# Editing a minibinder against a plant NAD(P)H dehydrogenase (quinone)

A surface that mixes greasy side chains, charged groups and open strand edges poses a demanding chemical problem: a binder must cover the hydrocarbon while finding partners for the polar atoms it buries. Here that surface belongs to NAD(P)H dehydrogenase (quinone) from a flowering plant.

Target sequence: MCSQTNHYLFNMSTDWVRWDAAIELTKEEIEGVHVEYIEISALPMLNTDLEVDGTYPPEVEEFRRKVLEADSCLFASPDYNYSITPLLKNALDWGSRPPNVWAGKGAAAVSAVGGGRRAQFHLRQIGVYLDLHFINKPEFYLNAHRPPGKFNTNSGDLVDSETKENLKEMILSLQAFTLRLLGKG

Starting binder: SERARAFAALVRLIIRLLIESARRFRREMRRRAARGDSRSARVRFPLIVAEDDGGRSRILIFTVDPSYR

Folding the sequences together gives this model.
């Protein structure tokens, strides 16, 4: 199982290069911070007929266990037809199956491409049903399709100072909110 | 593609910001524990990443260990 996934991580595809670069970044400078990757594209499409003897498919059970262990979530989704991506919705739905593994967690949302305002609106509404506790502010939107100045043309890094500061404020807000949710009140 | 590169840049920046804030976050976790205000357990942040070019979607889970250093 794991060995086949590892072989794909060394593929020179654009998607794999992006993920490999992120992994290498975290390995080099992580003191006390551990990063784990979970593939959600491998989850079967939601189908309650796949529940056998009171259990979910093995890959769904593993995903649900990982989510249950998390104290909060940071969701990234572009707009797909004015909503979140199908893969993200499917993962949310599998986690919602009893017992709901999303319940009580802090949450924040970022757009990855295309602004993502509508995707974030839908995600927040889904979160109401899942008992996800989204931070109210700050909001973060990034539209990579809009004209220029946000990315370095050579490195591809995000260089717009306002965007970087807004993202930082959102992350710090989520961290503070997560600690509040874990406290006595 | 330009969209894919922008997405990767966003993820890289998120990772850097989480690492840069980790020391402050650990200090606050320890401070709250000293007050008897909450658990000092590790905090885990899944980052759910949706790939806009039909590629792979993955979740990143960040664990911050308050006992580090």
């Amino acid at each position: 199982m794991c060995s086949q996934t590892n072989h794909y991580l060394f593929n020179m595809s654009t998607d794999w290069v992006r993920w490999d670069a992120a992994i290498e970044l975290t390995k080099e400078e992580i003191e006390g911070v551990h990063v784990e990757y979970i593939e959600i594209s491998a989850l079967p499409m939601l189908n309650t007929d796949l529940e056998v003897d009171g259990t979910y498919p093995p890959e769904v059970e593993e995903f649900r266990r990982k989510v249950l262990e998390a104290d909060s979530c940071l969701f990234a989704s572009p707009d797909y037809n004015y909503s979140i991506t199908p893969l993200l919705k499917n993962a949310l739905d599998w986690g919602s199956r009893p017992p709901n593994v999303w319940a009580g967690k802090g949450a924040a949302a970022v757009s990855a491409v295309g602004g993502g305002r509508r995707a974030q609106f839908h995600l927040r509404q889904i979160g109401v049903y899942l008992d996800l506790h989204f931070i109210n502010k700050p909001e973060f939107y990034l539209n990579a399709h809009r004209p220029p100045g946000k990315f370095n043309t050579n490195s591809g890094d995000l260089v717009d100072s306002e965007t970087k500061e807004n993202l930082k404020e959102m992350i710090l807000s989520l961290q503070a909110f997560t600690l509040r949710l874990l406290g006595k009140g | 593609s330009e969209r894919a590169r922008a997405f990767a840049a966003l993820v890289r920046l998120i990772i850097r910001l989480l690492i840069e804030s980790a020391r402050r976050f650990r200090r606050e976790m320890r401070r709250r524990a000293a007050r008897g205000d909450s658990r000092s357990a590790r905090v885990r942040f899944p980052l759910i990443v949706a790939e806009d070019d039909g590629g792979r979607s993955r979740i990143l889970i960040f664990t911050v260990d308050p006992s580090y250093r």

The 69-residue binder meets the target with a long helix and two strands. Each mutant is made from, and compared with, the best design so far, called the working design. All structures and outcomes are computed predictions, untested by experiment.

## P46T/L60H

The P46T/L60H mutant is predicted to bind the target more avidly than the starting design. Proline has no backbone NH to donate; Thr46, in the first strand, has one and adds a backbone hydrogen bond with target Ser72. In the second strand, Leu60 lay against target Val35 and Tyr37, whereas His60 hydrogen-bonds to Tyr37 and touches Trp19 and Glu39. The binder also shifts position. Either edit may be responsible, and both enter the working design.

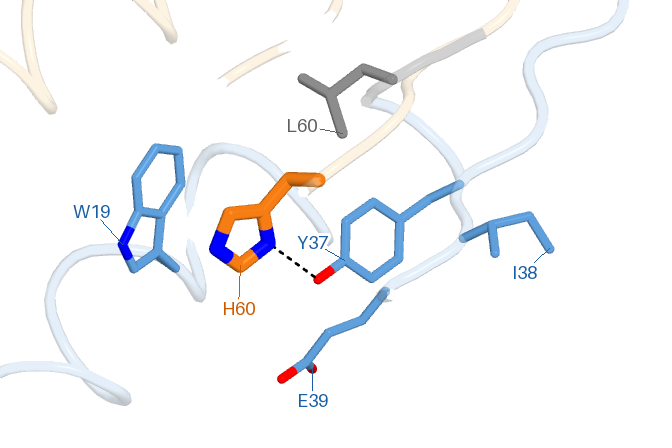
L60H beside target Trp19, Tyr37 and Glu39, with the old binder overlaid on the new pose; old side chains are gray, new ones orange and target residues blue. Here and below, any dashes link polar atoms that lie close in one sampled model; the text follows the consensus of the predictions, so the two can differ.

## R12V/T46P/R69P

In silico, R12V/T46P/R69P should sharply lower affinity for the target. Valine cannot form the salt bridge from helical Arg12 to target Asp157, and Pro46 gives up the backbone bond to target Ser72. Both losses plausibly matter. Terminal position 69 had little contact to lose.

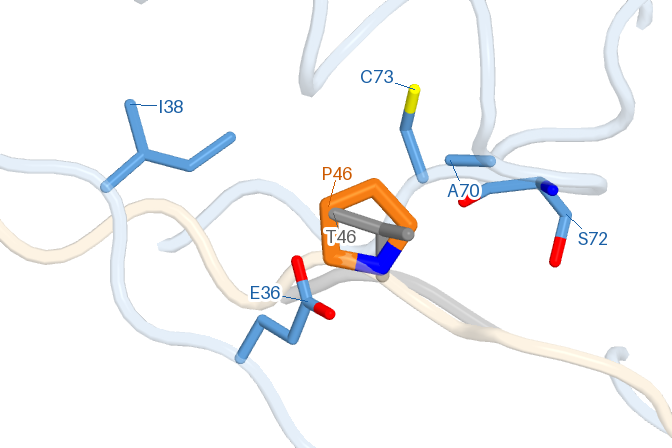
T46P near target Ala70, Ser72 and Cys73.

## A8Y/D53R

With A8Y/D53R installed, the binder is expected to prove far inferior. Helical Tyr8 reaches target Arg18 and Trp19, where alanine only grazed Arg18. In the first strand, Arg53 replaces a like-charge encounter with target Asp15 by a salt bridge. These apparent gains do not explain the result, although binder Phe7 loses touch with target Trp19.

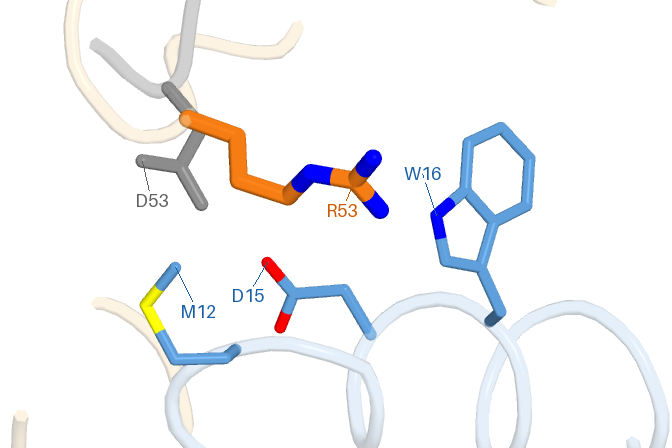
D53R near target Met12, Asp15 and Trp16.

## F7L/F25W/D52S

The F7L/F25W/D52S mutant is predicted to bind far less avidly than the working design, and its placement is uncertain. Helical Phe7 had nestled among target Trp19, Ala76, Ser77 and Pro78, and Phe25 against target Leu179; Asp52 had no steady partner. Leucine may underfill the first site, or tryptophan crowd the second.

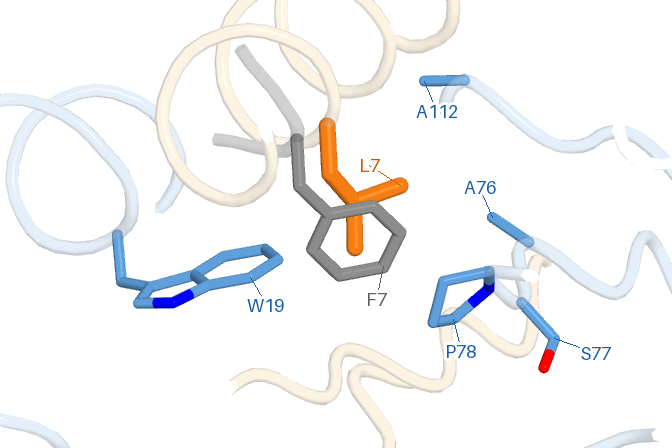
F7L among target Trp19, Ala76, Ser77 and Pro78.

## R3T/A4Y/R24V

In silico, R3T/A4Y/R24V should leave affinity about the same. All three edits lie in the helix. Thr3 keeps contact with target Val113 but loses the salt bridge to Asp79, Tyr4 makes a backbone hydrogen bond to target Arg18, and Val24 removes a positive charge near target Lys168. The effects may be small or may cancel, and the edits are not kept.

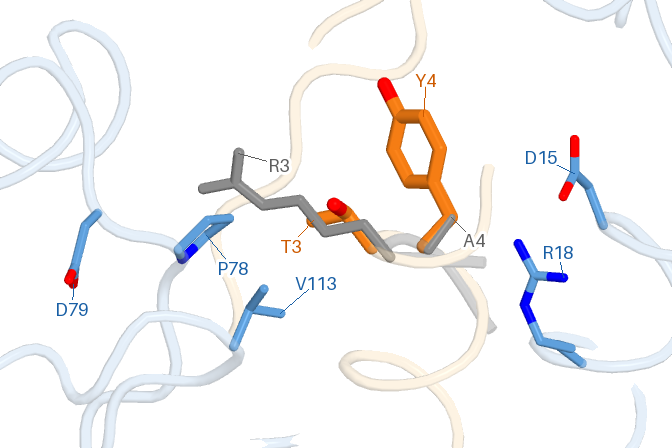
A4Y and R3T near target Arg18, Asp79 and Val113.

## E51M/R69Y

With E51M/R69Y installed, the binder is expected to be much poorer, with no dependable placement. Although close to the like charge of target Asp15, Glu51 in the first strand had hydrogen-bonded to target Trp19, a role methionine fills poorly. Binder Arg69 merely brushed target Gly32, so suspicion falls more on position 51.

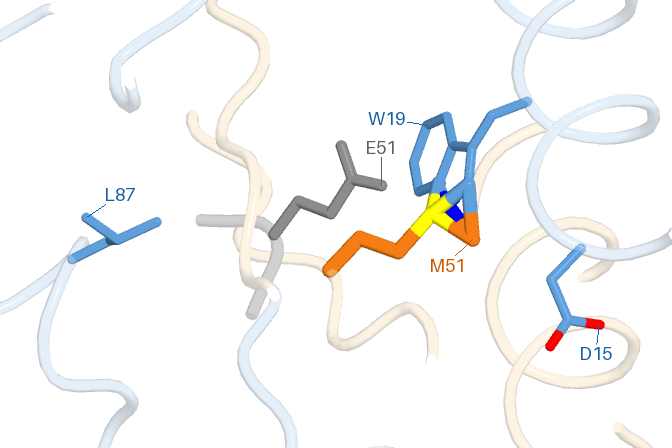
E51M near target Asp15, Trp19 and Leu87.

## R3A/R12A/H60E

The R3A/R12A/H60E mutant is predicted to bind less avidly than the working design. The alanines remove salt bridges to target Asp79 and Asp157. Glu60 hydrogen-bonds to target Trp19 instead of Tyr37, while binder Glu51 loses its own bond to Trp19. Since the earlier R3T mutant tolerates losing the Asp79 bridge, positions 12 and 60 are likelier causes.

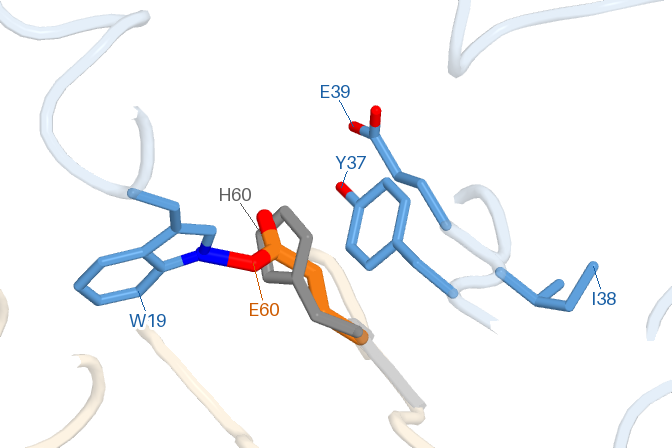
H60E beside target Trp19, Tyr37 and Glu39.

## L10I/T46V

In silico, L10I/T46V should lower affinity. Helical Leu10 touches target Val110, Ala112, Phe140 and Leu142; isoleucine, branched nearer the backbone, retains only Leu142. Val46 preserves the backbone bonds to target Ser72 and Leu74. This points to a poorer fit at position 10, though losing the threonine hydroxyl could contribute.

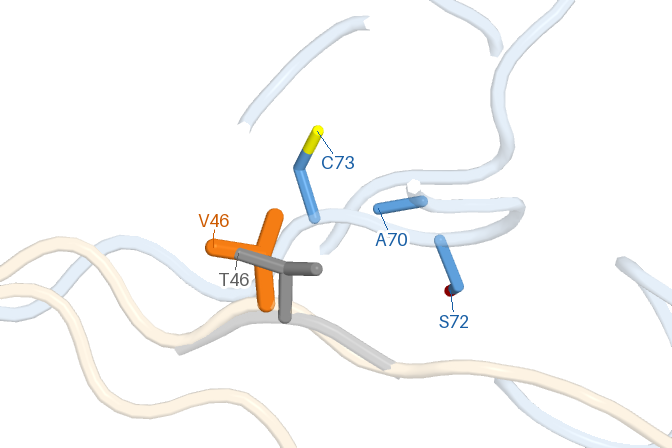
T46V near target Ala70, Ser72 and Cys73.

## E51Y/D53H

With E51Y/D53H installed, the binder is expected to prove inferior. Both acidic side chains near target Asp15 disappear, and His53 rests against target Trp19. Tyr51, however, only skims that indole ring and loses the hydrogen bond to it. Relieving charge repulsion apparently does not compensate.

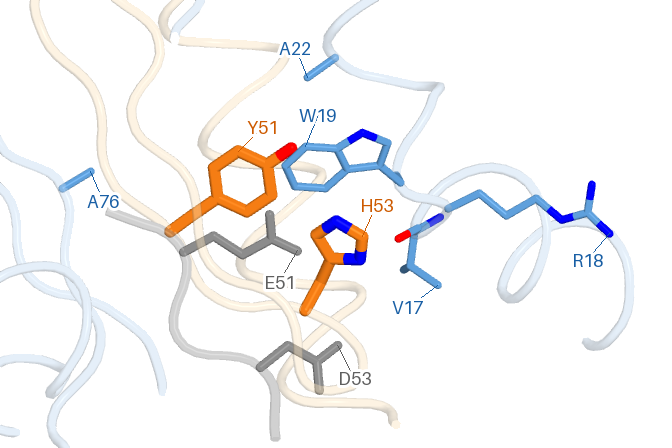
E51Y and D53H near target Arg18, Trp19 and Ala76, with the old binder overlaid on the new pose.

## L13V/R58N/P66D

The L13V/R58N/P66D mutant is predicted to bind far less avidly, and cannot be positioned reliably. Helical Leu13 had reached target Leu158, Lys164 and Leu167, and valine is shorter. In the second strand, asparagine cannot reproduce the salt bridge from Arg58 to target Glu39, while Pro66 had scarcely met the target. The individual costs cannot be separated.

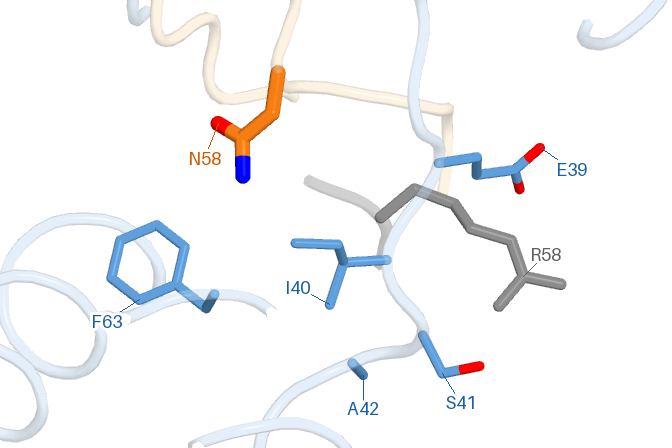
R58N near target Glu39, Ile40 and Ser41, with the mutant overlaid on the earlier pose.

## L10G/R69Y

In silico, L10G/R69Y should greatly lower affinity, leaving the binding mode unresolved. Glycine removes the side chain that filled the hydrophobic patch around target Phe140 and Leu142, and it also favors helices poorly. This agrees with the L10I mutant, although R69Y, present in an earlier setback too, cannot be cleared.

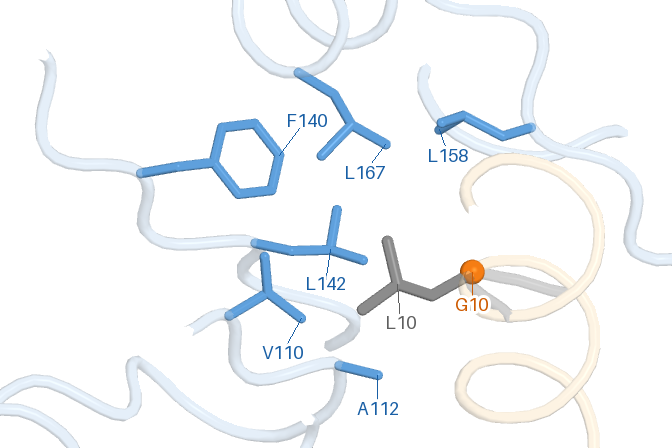
L10G facing target Val110, Ala112, Phe140 and Leu142.

## R16N/F62A

With R16N/F62A installed, the binder is expected to be far weaker, and no trustworthy complex emerges. Helical Arg16 had leaned on target Leu25, and Phe62, in the second strand, had covered target Ala22, Thr26 and Tyr37. Both replacements are smaller and probably leave nonpolar surface uncovered.

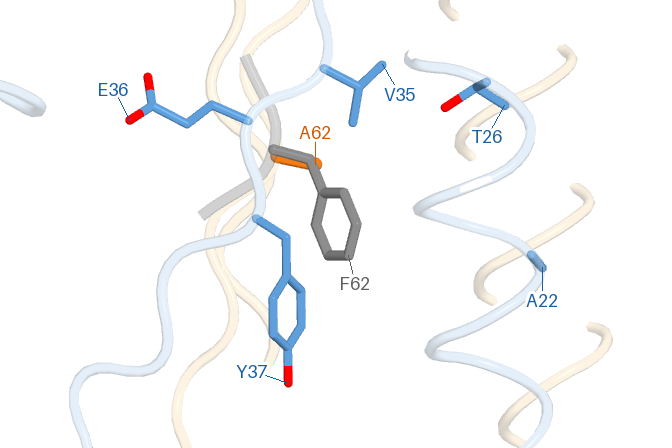
F62A near target Ala22, Thr26 and Tyr37.

## T46P/E51S/D65R

The T46P/E51S/D65R mutant is predicted to bind far less avidly, with its position in doubt. Proline again removes the NH at position 46, and serine is probably too short to reach target Trp19 as Glu51 did. Binder Asp65 had paired with target His34 through its backbone, which arginine could in principle also do.

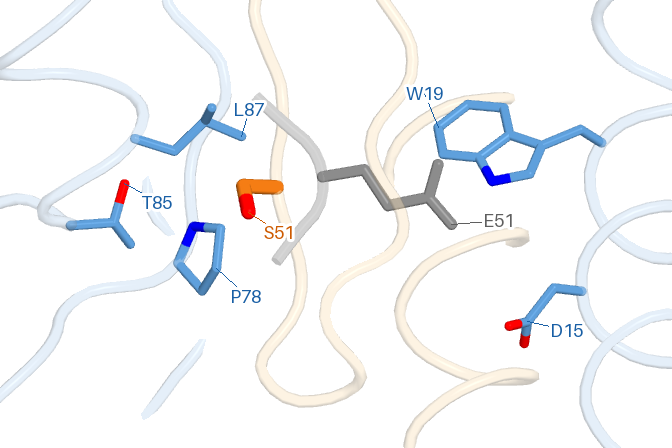
E51S near target Asp15, Trp19 and Pro78, with the mutant overlaid on the earlier pose.

## A6Q/S67T

In silico, A6Q/S67T should raise affinity. Helical Gln6 touches target Phe151, as alanine did, and loop residue Thr67, like serine, only brushes target Gly32. These contacts offer little explanation. Elsewhere, binder Arg39 meets target Lys184, and binder Ser57 gains backbone bonding with target Ala42, while the bridge from binder Arg3 to target Asp79 lapses. Both edits join the working design.

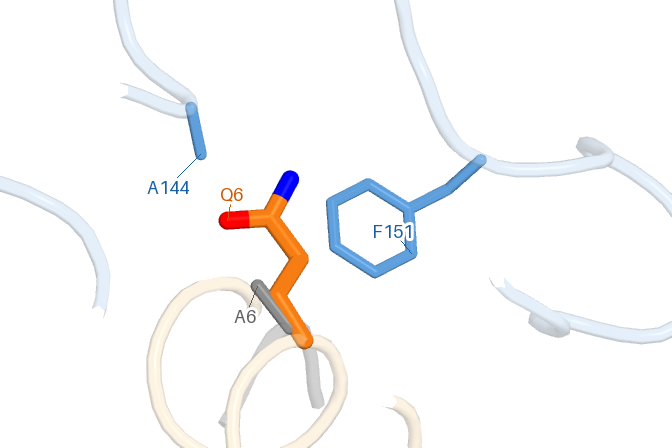
A6Q near target Ala144 and Phe151.

## R16N/F45R

With R16N/F45R installed, the binder is expected to prove much inferior, and its docking is unsettled. Phe45, in the first strand, had lain against target Gln175 and Thr178; arginine substitutes a flexible, charged chain for that flat ring. The recurring R16N also shortens the side chain that met target Leu25, so blame is ambiguous.

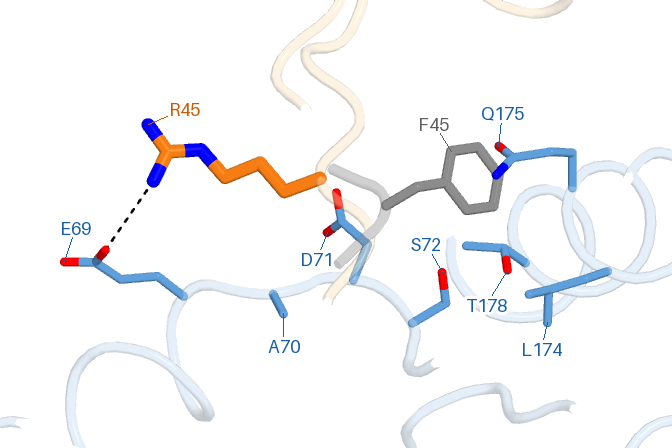
F45R near target Ser72, Gln175 and Thr178.

## A9S/R26Y/E28R

The A9S/R26Y/E28R mutant is predicted to bind far less avidly than the working design. Along the helix, Ser9 trades contact with target Phe151 for a hydrogen bond to Asp157. Tyr26 bonds to target Glu31, whereas arginine bonded to the backbone of Gly32, and position 28 remains unengaged. Binder Leu10 also loses target Val110, so the new polar bonds may come at the expense of packing.

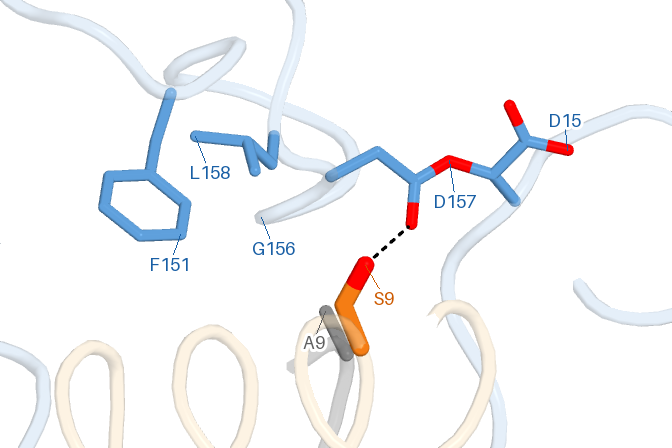
A9S near target Phe151, Asp157 and Leu158.

## Q6S/R26E

In silico, Q6S/R26E should sharply lower affinity, and the binder's location becomes unclear. Serine offers target Phe151 less surface than glutamine, though small alanine served there earlier. Glu26 cannot donate the hydrogen bond that arginine gave the backbone of target Gly32, and it brings negative charge near target Glu31, making it the likelier cause.

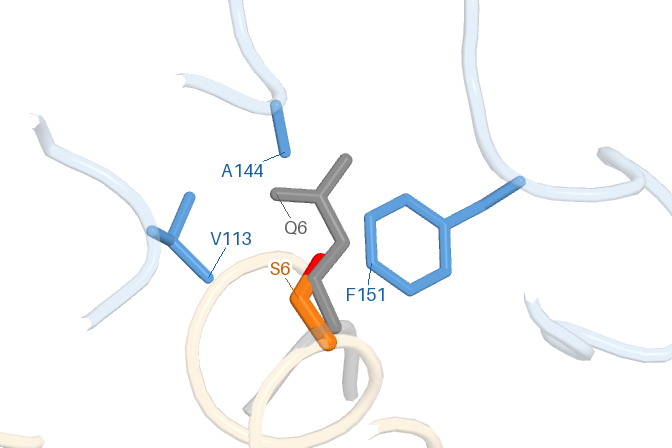
Q6S near target Val113, Ala144 and Phe151.

## A8R/S40V/D53E

With A8R/S40V/D53E installed, the binder is expected to prove superior. Arg8 lies against target Trp19, where alanine touched Arg18. Tyr8 also reached Trp19, so contact alone is insufficient; a cation may suit the indole better. Loop residue Val40 still only grazes target Lys184, and Glu53 remains near the like charge of target Asp15. Binder Phe62 gains Trp19, and binder Arg39 and Thr67 gain hydrogen bonds to the target backbone. No edit can claim sole credit, and all are kept.

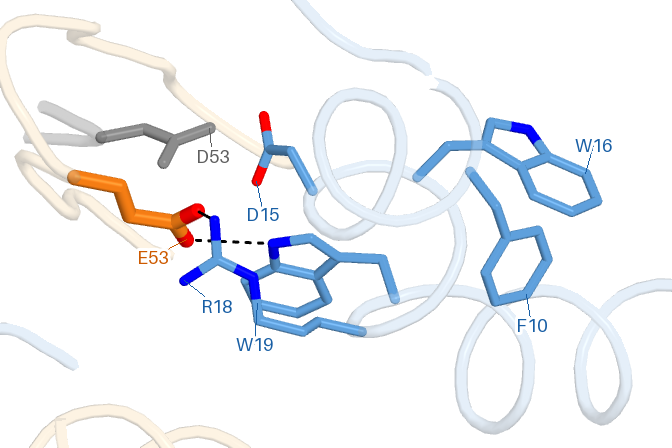
D53E near target Asp15, Trp16 and Trp19.

## What this target wants

The best design combines A6Q/A8R/S40V/P46T/D53E/L60H/S67T and is predicted to bind far better than the start, with a confidently modelled interface.

Final binder: SERARQFRALVRLIIRLLIESARRFRREMRRRAARGDSRVARVRFTLIVAEDEGGRSRIHIFTVDPTYR

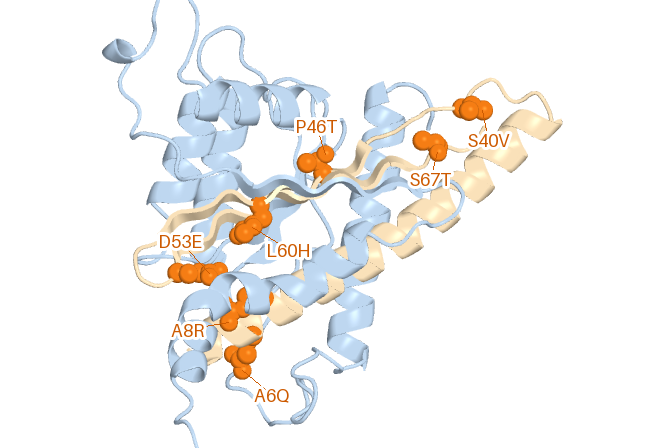
The final complex, with the target pale blue, the binder pale orange and side chains that differ from the start as orange spheres.

Because every mutant combines edits, preferences at single positions are inferences. The predictions favor backbone pairing of the binder's first strand with target residues 71 to 76, and of its second with residues 34 to 40. Threonine suits binder position 46, where proline interrupts that pairing.

They also favor well-fitted hydrophobic side chains: binder Leu10 and Leu13 against the target patch containing Phe140, Leu142, Leu158 and Leu167, with aromatic rings at binder positions 7, 45 and 62. Among polar residues, they favor binder Arg12 opposite target Asp157, Arg58 opposite target Glu39, His60 beside target Tyr37, Arg26 near target Gly32 and Arg8 against target Trp19.

The predictions argue against shrinking the hydrophobic anchors or binder Arg16, and against replacing the acids at binder positions 51 and 53 simply because target Asp15 is near. An added salt bridge or hydrogen bond does not by itself make a better predicted binder.